Q: The target is large ribosomal subunit protein bL21.

Target sequence: MYAIVEVKGKQYKIEKGQDILIEYLGDDAKESPEIKTLLLKKDDESVVVGTPYVNGVKISSKIVESLKGDKVVIGKHKRRKDYKRKTGHRHKYHKITIEDITLA

Starting minibinder: SLSRRLARRLLRFFRREMRRQAGNPRARRIYAILRILEDEEDPREIMRVITAMFTQGAVSYRKTMNFIRRNQ

The predicted pose of the binder on its target:
């Protein structure tokens, strides 16, 4: 079973136990964002296309990481001291684990 | 493989068709699904989803079958 879902205007293919990276929601993000189901492939191989969304799909998820590592600071060569606290580039994302996909 | 190429060409065909209907919210959602399917590695799964889409009226059955025949 998998689903194609929309989260904050972007689309993802998800399965139980899979992680996805979504746009950063802010430091005060406490709950996983709304996940709308565009398409569901059931375990019996049947596929349901949403009109506009597939009803009865419950997706259990949690935010497990707000930043993906901080080890990508490349400028460790200290040629000039006045820029050493310039942060390295960091693309801020939330890592969300899909815990379960059920059709109610 | 040839079946993988056919499936990908069919995906691009229907993505173009849905994009031409940019004012139609249903077409925009189908376009998004087709874009995700371009990363699918199994051509049988691609064809399963496209079959469901035309069976459920999301894309034209006639256009789908004509494209498949031309690109055997």
């Amino acid at each position: 079973m998998y689903a194609i879902v929309e989260v904050k205007g972007k689309q993802y293919k998800i399965e139980k136990g899979q992680d996805i990276l979504i746009e950063y929601l802010g430091d005060d993000a406490k709950e996983s964002p709304e996940i709308k189901t565009l398409l569901l492939k059931k375990d019996d191989e049947s596929v349901v296309v949403g009109t506009p969304y597939v009803n009865g799909v419950k997706i259990s998820s949690k935010i497990v990481e707000s930043l993906k590592g901080d080890k990508v600071v490349i400028g460790k060569h200290k040629r000039r001291k006045d820029y050493k606290r310039k942060t390295g580039h960091r693309h801020k994302y939330h890592k969300i684990t899909i815990e379960d996909i059920t059709l109610a | 493989s040839l079946s993988r190429r056919l499936a990908r060409r069919l995906l691009r065909f229907f993505r173009r068709e849905m994009r031409r209907q940019a004012g139609n919210p249903r077409a925009r959602r189908i376009y998004a699904i087709l874009r995700i399917l371009e990363d699918e590695e199994d051509p049988r799964e691609i064809m399963r989803v496209i079959t469901a889409m035309f069976t459920q009226g999301a894309v034209s059955y006639r256009k789908t079958m004509n494209f498949i025949r031309r690109n055997q």

The structures and binding effects described here, however plausible, are computed rather than measured.

What does the binder mutation A32E do?

A: It is predicted to leave binding about the same, so the start remains the reference. Glutamate rests against target Q11 from helix 2, as alanine does, though binder I36 loses touch with target Y12.

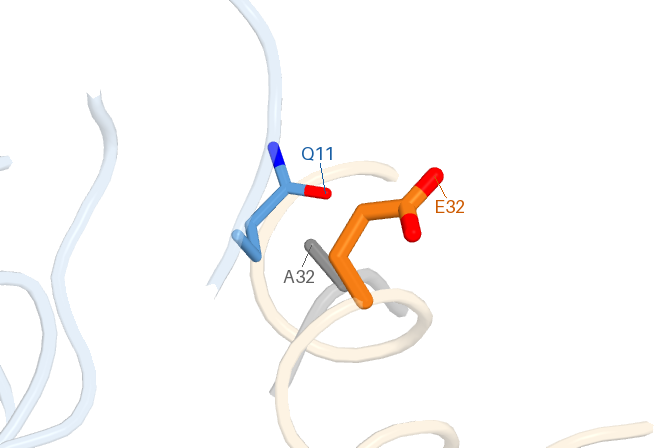
A32E beside target Q11, with the old side chain gray, the new one orange and the target blue. Here and below, any dashes link polar atoms that lie close in one sampled model; the text counts only contacts that most of the models share.

Q: And N66E, in helix 4?

A: Predicted binding hardly moves. Neither asparagine nor glutamate makes lasting contact with the target, and N66 stays.

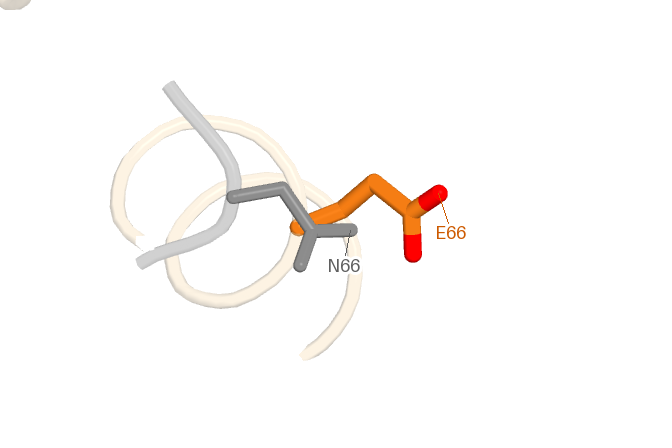
N66E, with no target residue close enough to draw.

Q: How does R26Q fare in helix 2?

A: It is predicted to boost binding and becomes the reference. Arginine has no stable partner, whereas glutamine hydrogen-bonds to the backbone of G50 in a target loop, a likely source of the gain. Elsewhere, binder A58 replaces Q56 in resting against target V49.

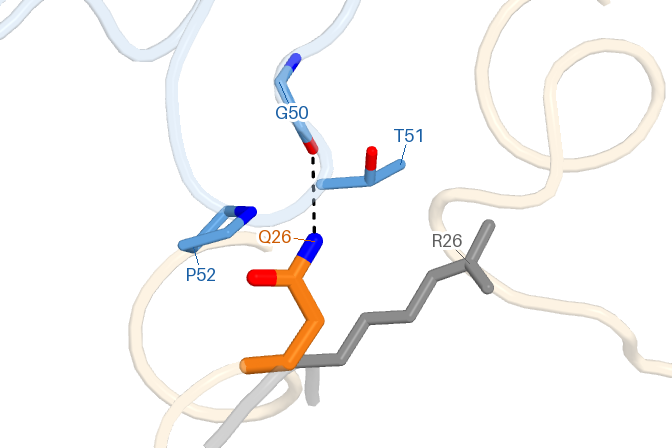
R26Q with target G50, T51 and P52.

Q: What about A7L, in helix 1?

A: No real change in binding is expected. The larger leucine engages the target no more than alanine does, so the reference stands.

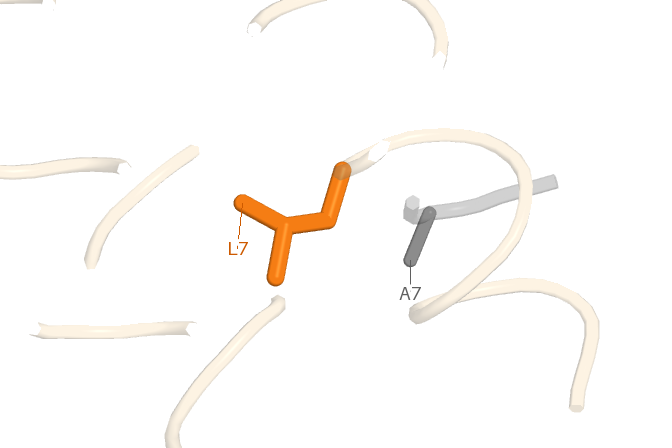
A7L, with the old binder overlaid on the new pose and no target residue nearby.

Q: What happens with R48V, in helix 3?

A: Modelled binding holds level, and R48 stays. Valine gives up arginine's salt bridge to target E45 and contact with target V47, but also removes a positive charge near target K41. That relief, with a new salt bridge from binder R29 to target E6, may offset the losses.

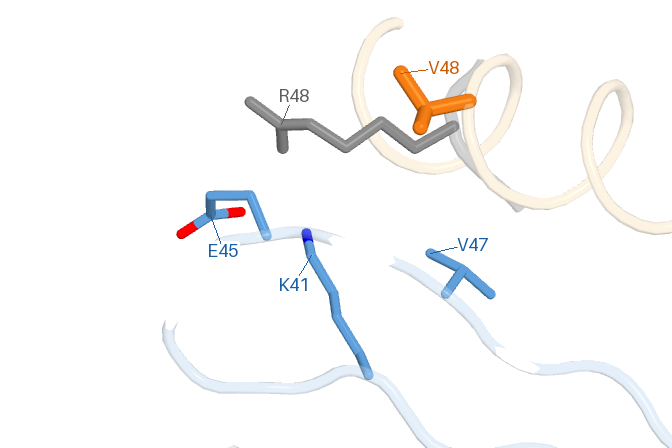
R48V with target K41, E45 and V47.

Q: How does A32N compare?

A: This mutation is predicted to diminish binding and is dropped. Asparagine meets target Q11 just as alanine does, and the small contact changes elsewhere offer no clear explanation.

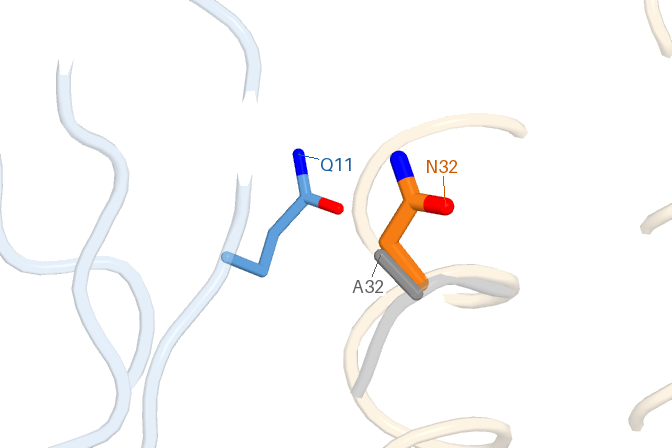
A32N beside target Q11.

Q: What about V49L, in the binder's helix 3?

A: It is predicted to diminish binding sharply, so valine stays. Valine nestles against L39 and V47 on the target's strands, while leucine keeps only V47. Binder I33 also loses target L39, and binder R29 loses target L38 and Y53. The longer side chain probably fits this hydrophobic patch poorly and unsettles helix 2.

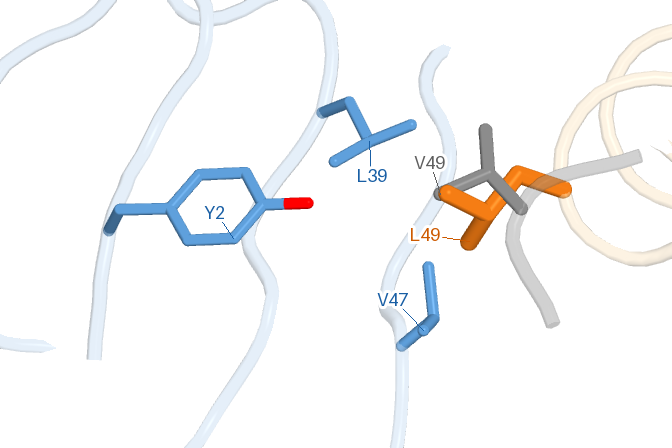
Binder V49L with target Y2, L39 and V47.

Q: And A52T, a turn further along?

A: The prediction is diminished binding, and the variant is set aside. Alanine touches target V47, but threonine meets target V49 instead, and the binder shifts. Despite some new contacts, binder Q26 loses its hydrogen bond to target G50, and binder R29 leaves target P52 and Y53. Threonine's polar, branched shape may sit awkwardly here.

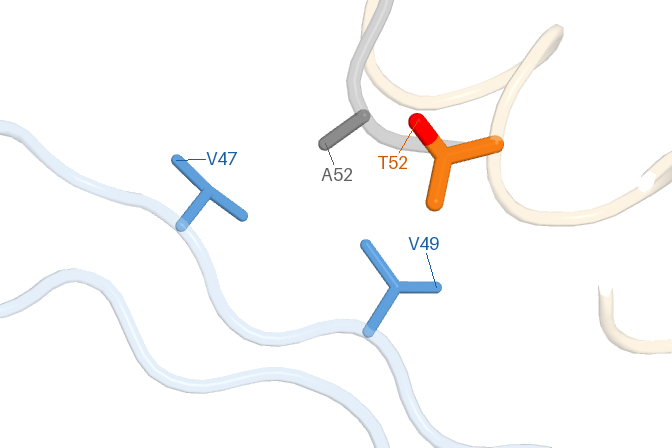
A52T with target V47 and V49.

Q: What does F54A do in the same helix?

A: A boost in binding is predicted, so it joins R26Q in the reference. Neither side chain holds a target contact, which suggests an indirect effect. Binder R48 and Q56 settle against target E45 and V49 respectively, but other contacts lapse, leaving the cause unclear.

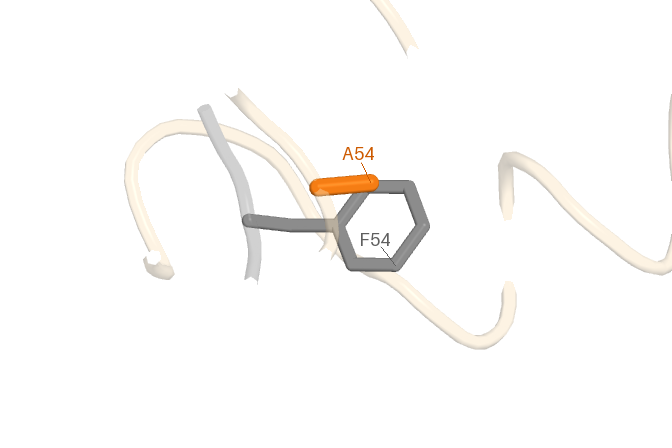
F54A, with no target residue in drawing range.

Q: How about I36T, in helix 2?

A: Threonine is predicted to diminish binding and is not kept. Isoleucine lies across target strand residues I4, Q11 and Y12, whereas threonine touches I4 and K13. A smaller, more polar side chain probably covers this surface less well.

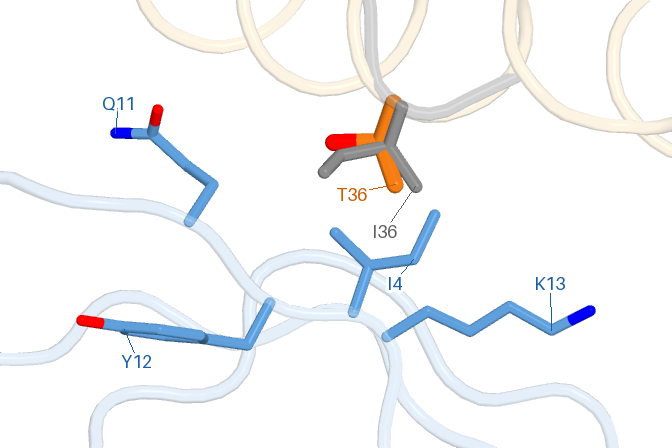
I36T with target I4, Q11, Y12 and K13.

Q: And I36M?

A: It too is expected to diminish binding, so I36 remains. Methionine reaches the same target residues as isoleucine, though binder E45 no longer leans on target Y2. Taken with threonine, this suggests that both hydrophobic bulk and isoleucine's more rigid shape matter.

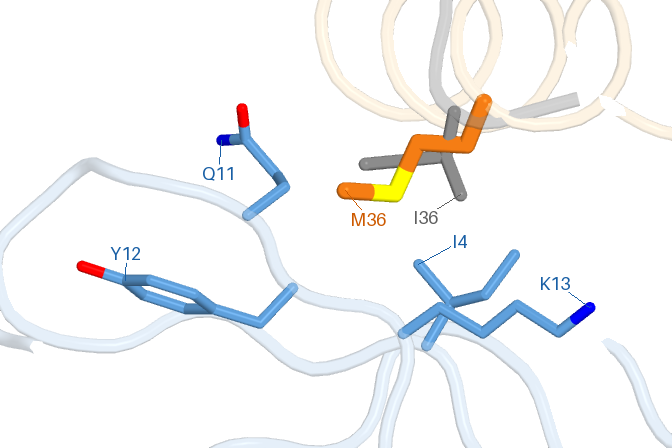
I36M with target I4, Q11, Y12 and K13.

Q: What comes of A52Y?

A: Binding is predicted to stay much the same, and the reference is unchanged. Tyrosine keeps alanine's contact with target V47 and adds target S46, while binder R48 loses V47. Since a large ring is tolerated, size alone seems not to explain the threonine result.

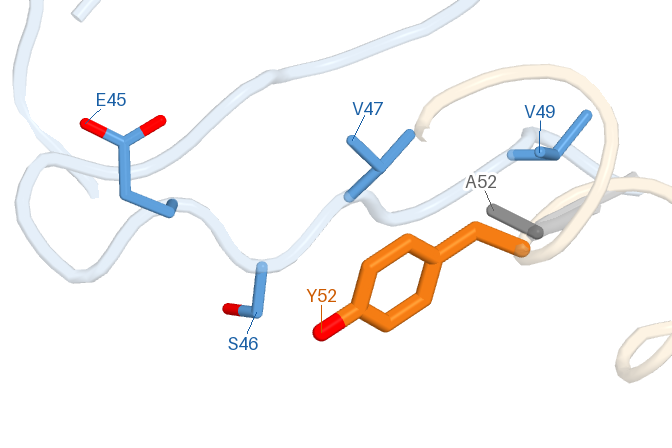
A52Y with target E45, S46, V47 and V49.

Q: What about reversing a charge in helix 2 with R35E?

A: The predicted effect on binding is negligible, and R35 stays. Arginine hydrogen-bonds to target Q11 and glutamate finds no regular partner, so that bond appears dispensable.

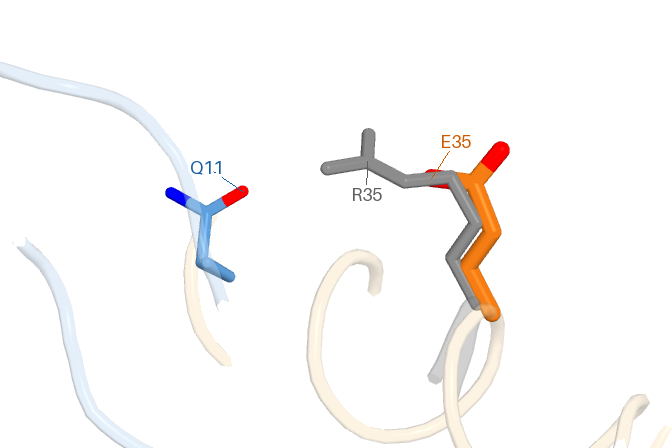
R35E near target Q11.

Q: How does Q56L do, in helix 3?

A: It is predicted to diminish binding, so glutamine is retained. Leucine still touches target V49, but its side chain cannot make glutamine's hydrogen bonds to the backbone of target V47 and V49. Binder R48 also loses its packing against target E45 and V47. The amide probably helps pin this helix to the strand.

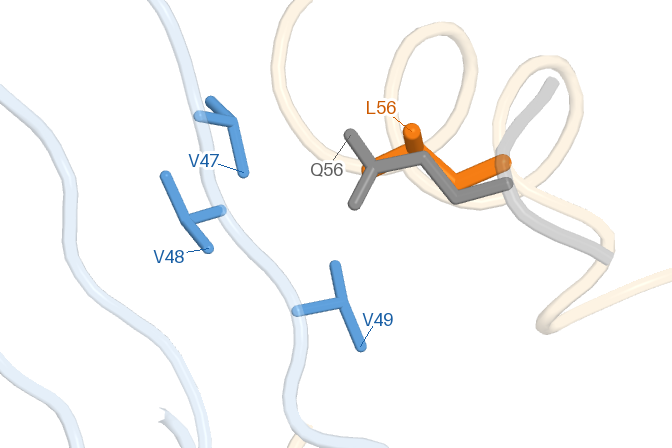
Q56L with target V47, V48 and V49.

Q: What does A32N do now that the reference carries F54A?

A: Here predicted binding is essentially unchanged, and alanine stays. Either residue touches target Q11, while binder E45 gains packing with target K41 and binder I36 loses target Y12. The contacts don't show why the outcome differs between backgrounds.

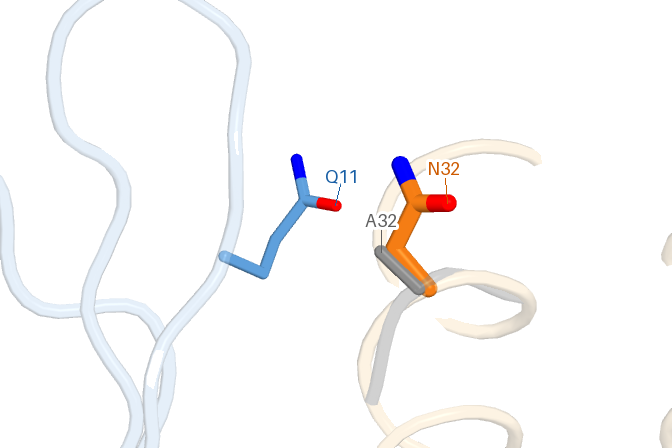
A32N next to target Q11.

Q: And Y31E, in helix 2?

A: This variant is predicted to boost binding and becomes the reference. Neither tyrosine nor glutamate engages the target consistently. Binder M53 gains contact with target L39, while packing against target Y2 and V47 thins. The benefit is presumably indirect, and these changes don't settle its cause.

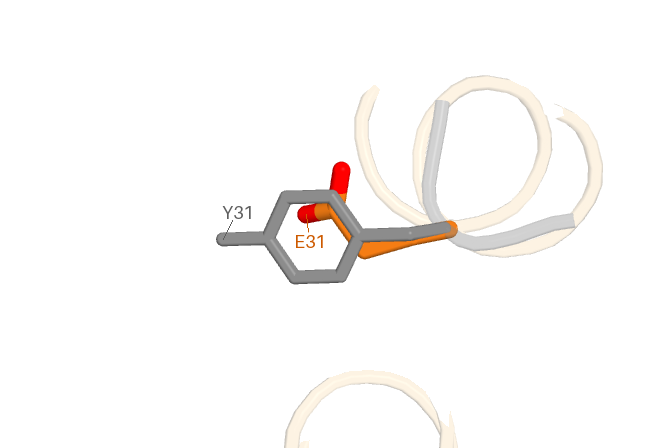
Y31E, with no target residue near enough to show.

Q: What about A32L?

A: Diminished binding is predicted, so alanine remains. Leucine still meets target Q11, but binder Q26 loses target P52, binder R29 loses its hydrogen bond to target Y53, and binder I36 loses target Y12. Leucine's shape may nudge helix 2, although glutamate's earlier neutral result argues against a simple size limit.

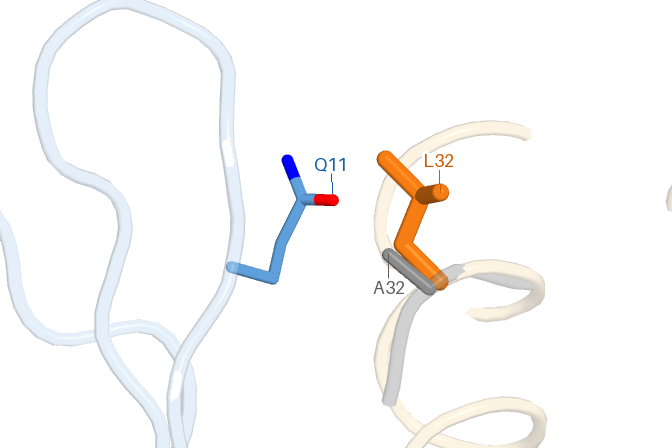
A32L alongside target Q11.

Q: Which design ranks best overall?

A: The one carrying R26Q, F54A and Y31E, which together are predicted to boost binding greatly over the start. Its interface is modelled with confidence.

Its sequence: SLSRRLARRLLRFFRREMRRQAGNPQARRIEAILRILEDEEDPREIMRVITAMATQGAVSYRKTMNFIRRNQ

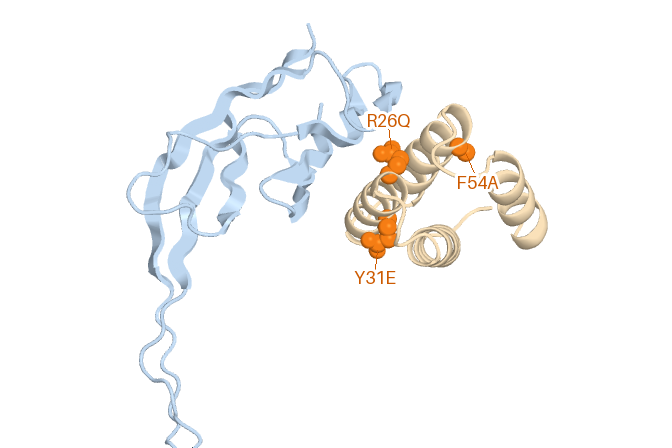
The final complex, with the target pale blue, the binder pale orange and the side chains that differ from the start as orange spheres.

Q: What does this target want from a binder?

A: The predictions favor closely fitted hydrophobic side chains from helices 2 and 3 over the target's strands. Binder I33 covers target I4, L38 and L39, binder I36 spans target I4, Q11 and Y12, and binder M53 meets target L39 and V49. Isoleucine is preferred to threonine or methionine at binder position 36, and valine strongly to leucine at 49.

Around that core, they favor glutamines at binder positions 26 and 56 to hydrogen-bond with the target's backbone. Binder R29 lies against target P52 and Y53, and binder E40 and E45 pair with target K13 and K41, though no variant tests these directly. The binder's arginines at 35 and 48 look replaceable.

Alanine suffices at binder positions 32 and 52. The predictions disfavor leucine at 32, asparagine there in one background, and threonine at 52. Outside the contact surface, they prefer glutamate at 31 and alanine at 54 to the starting aromatic residues.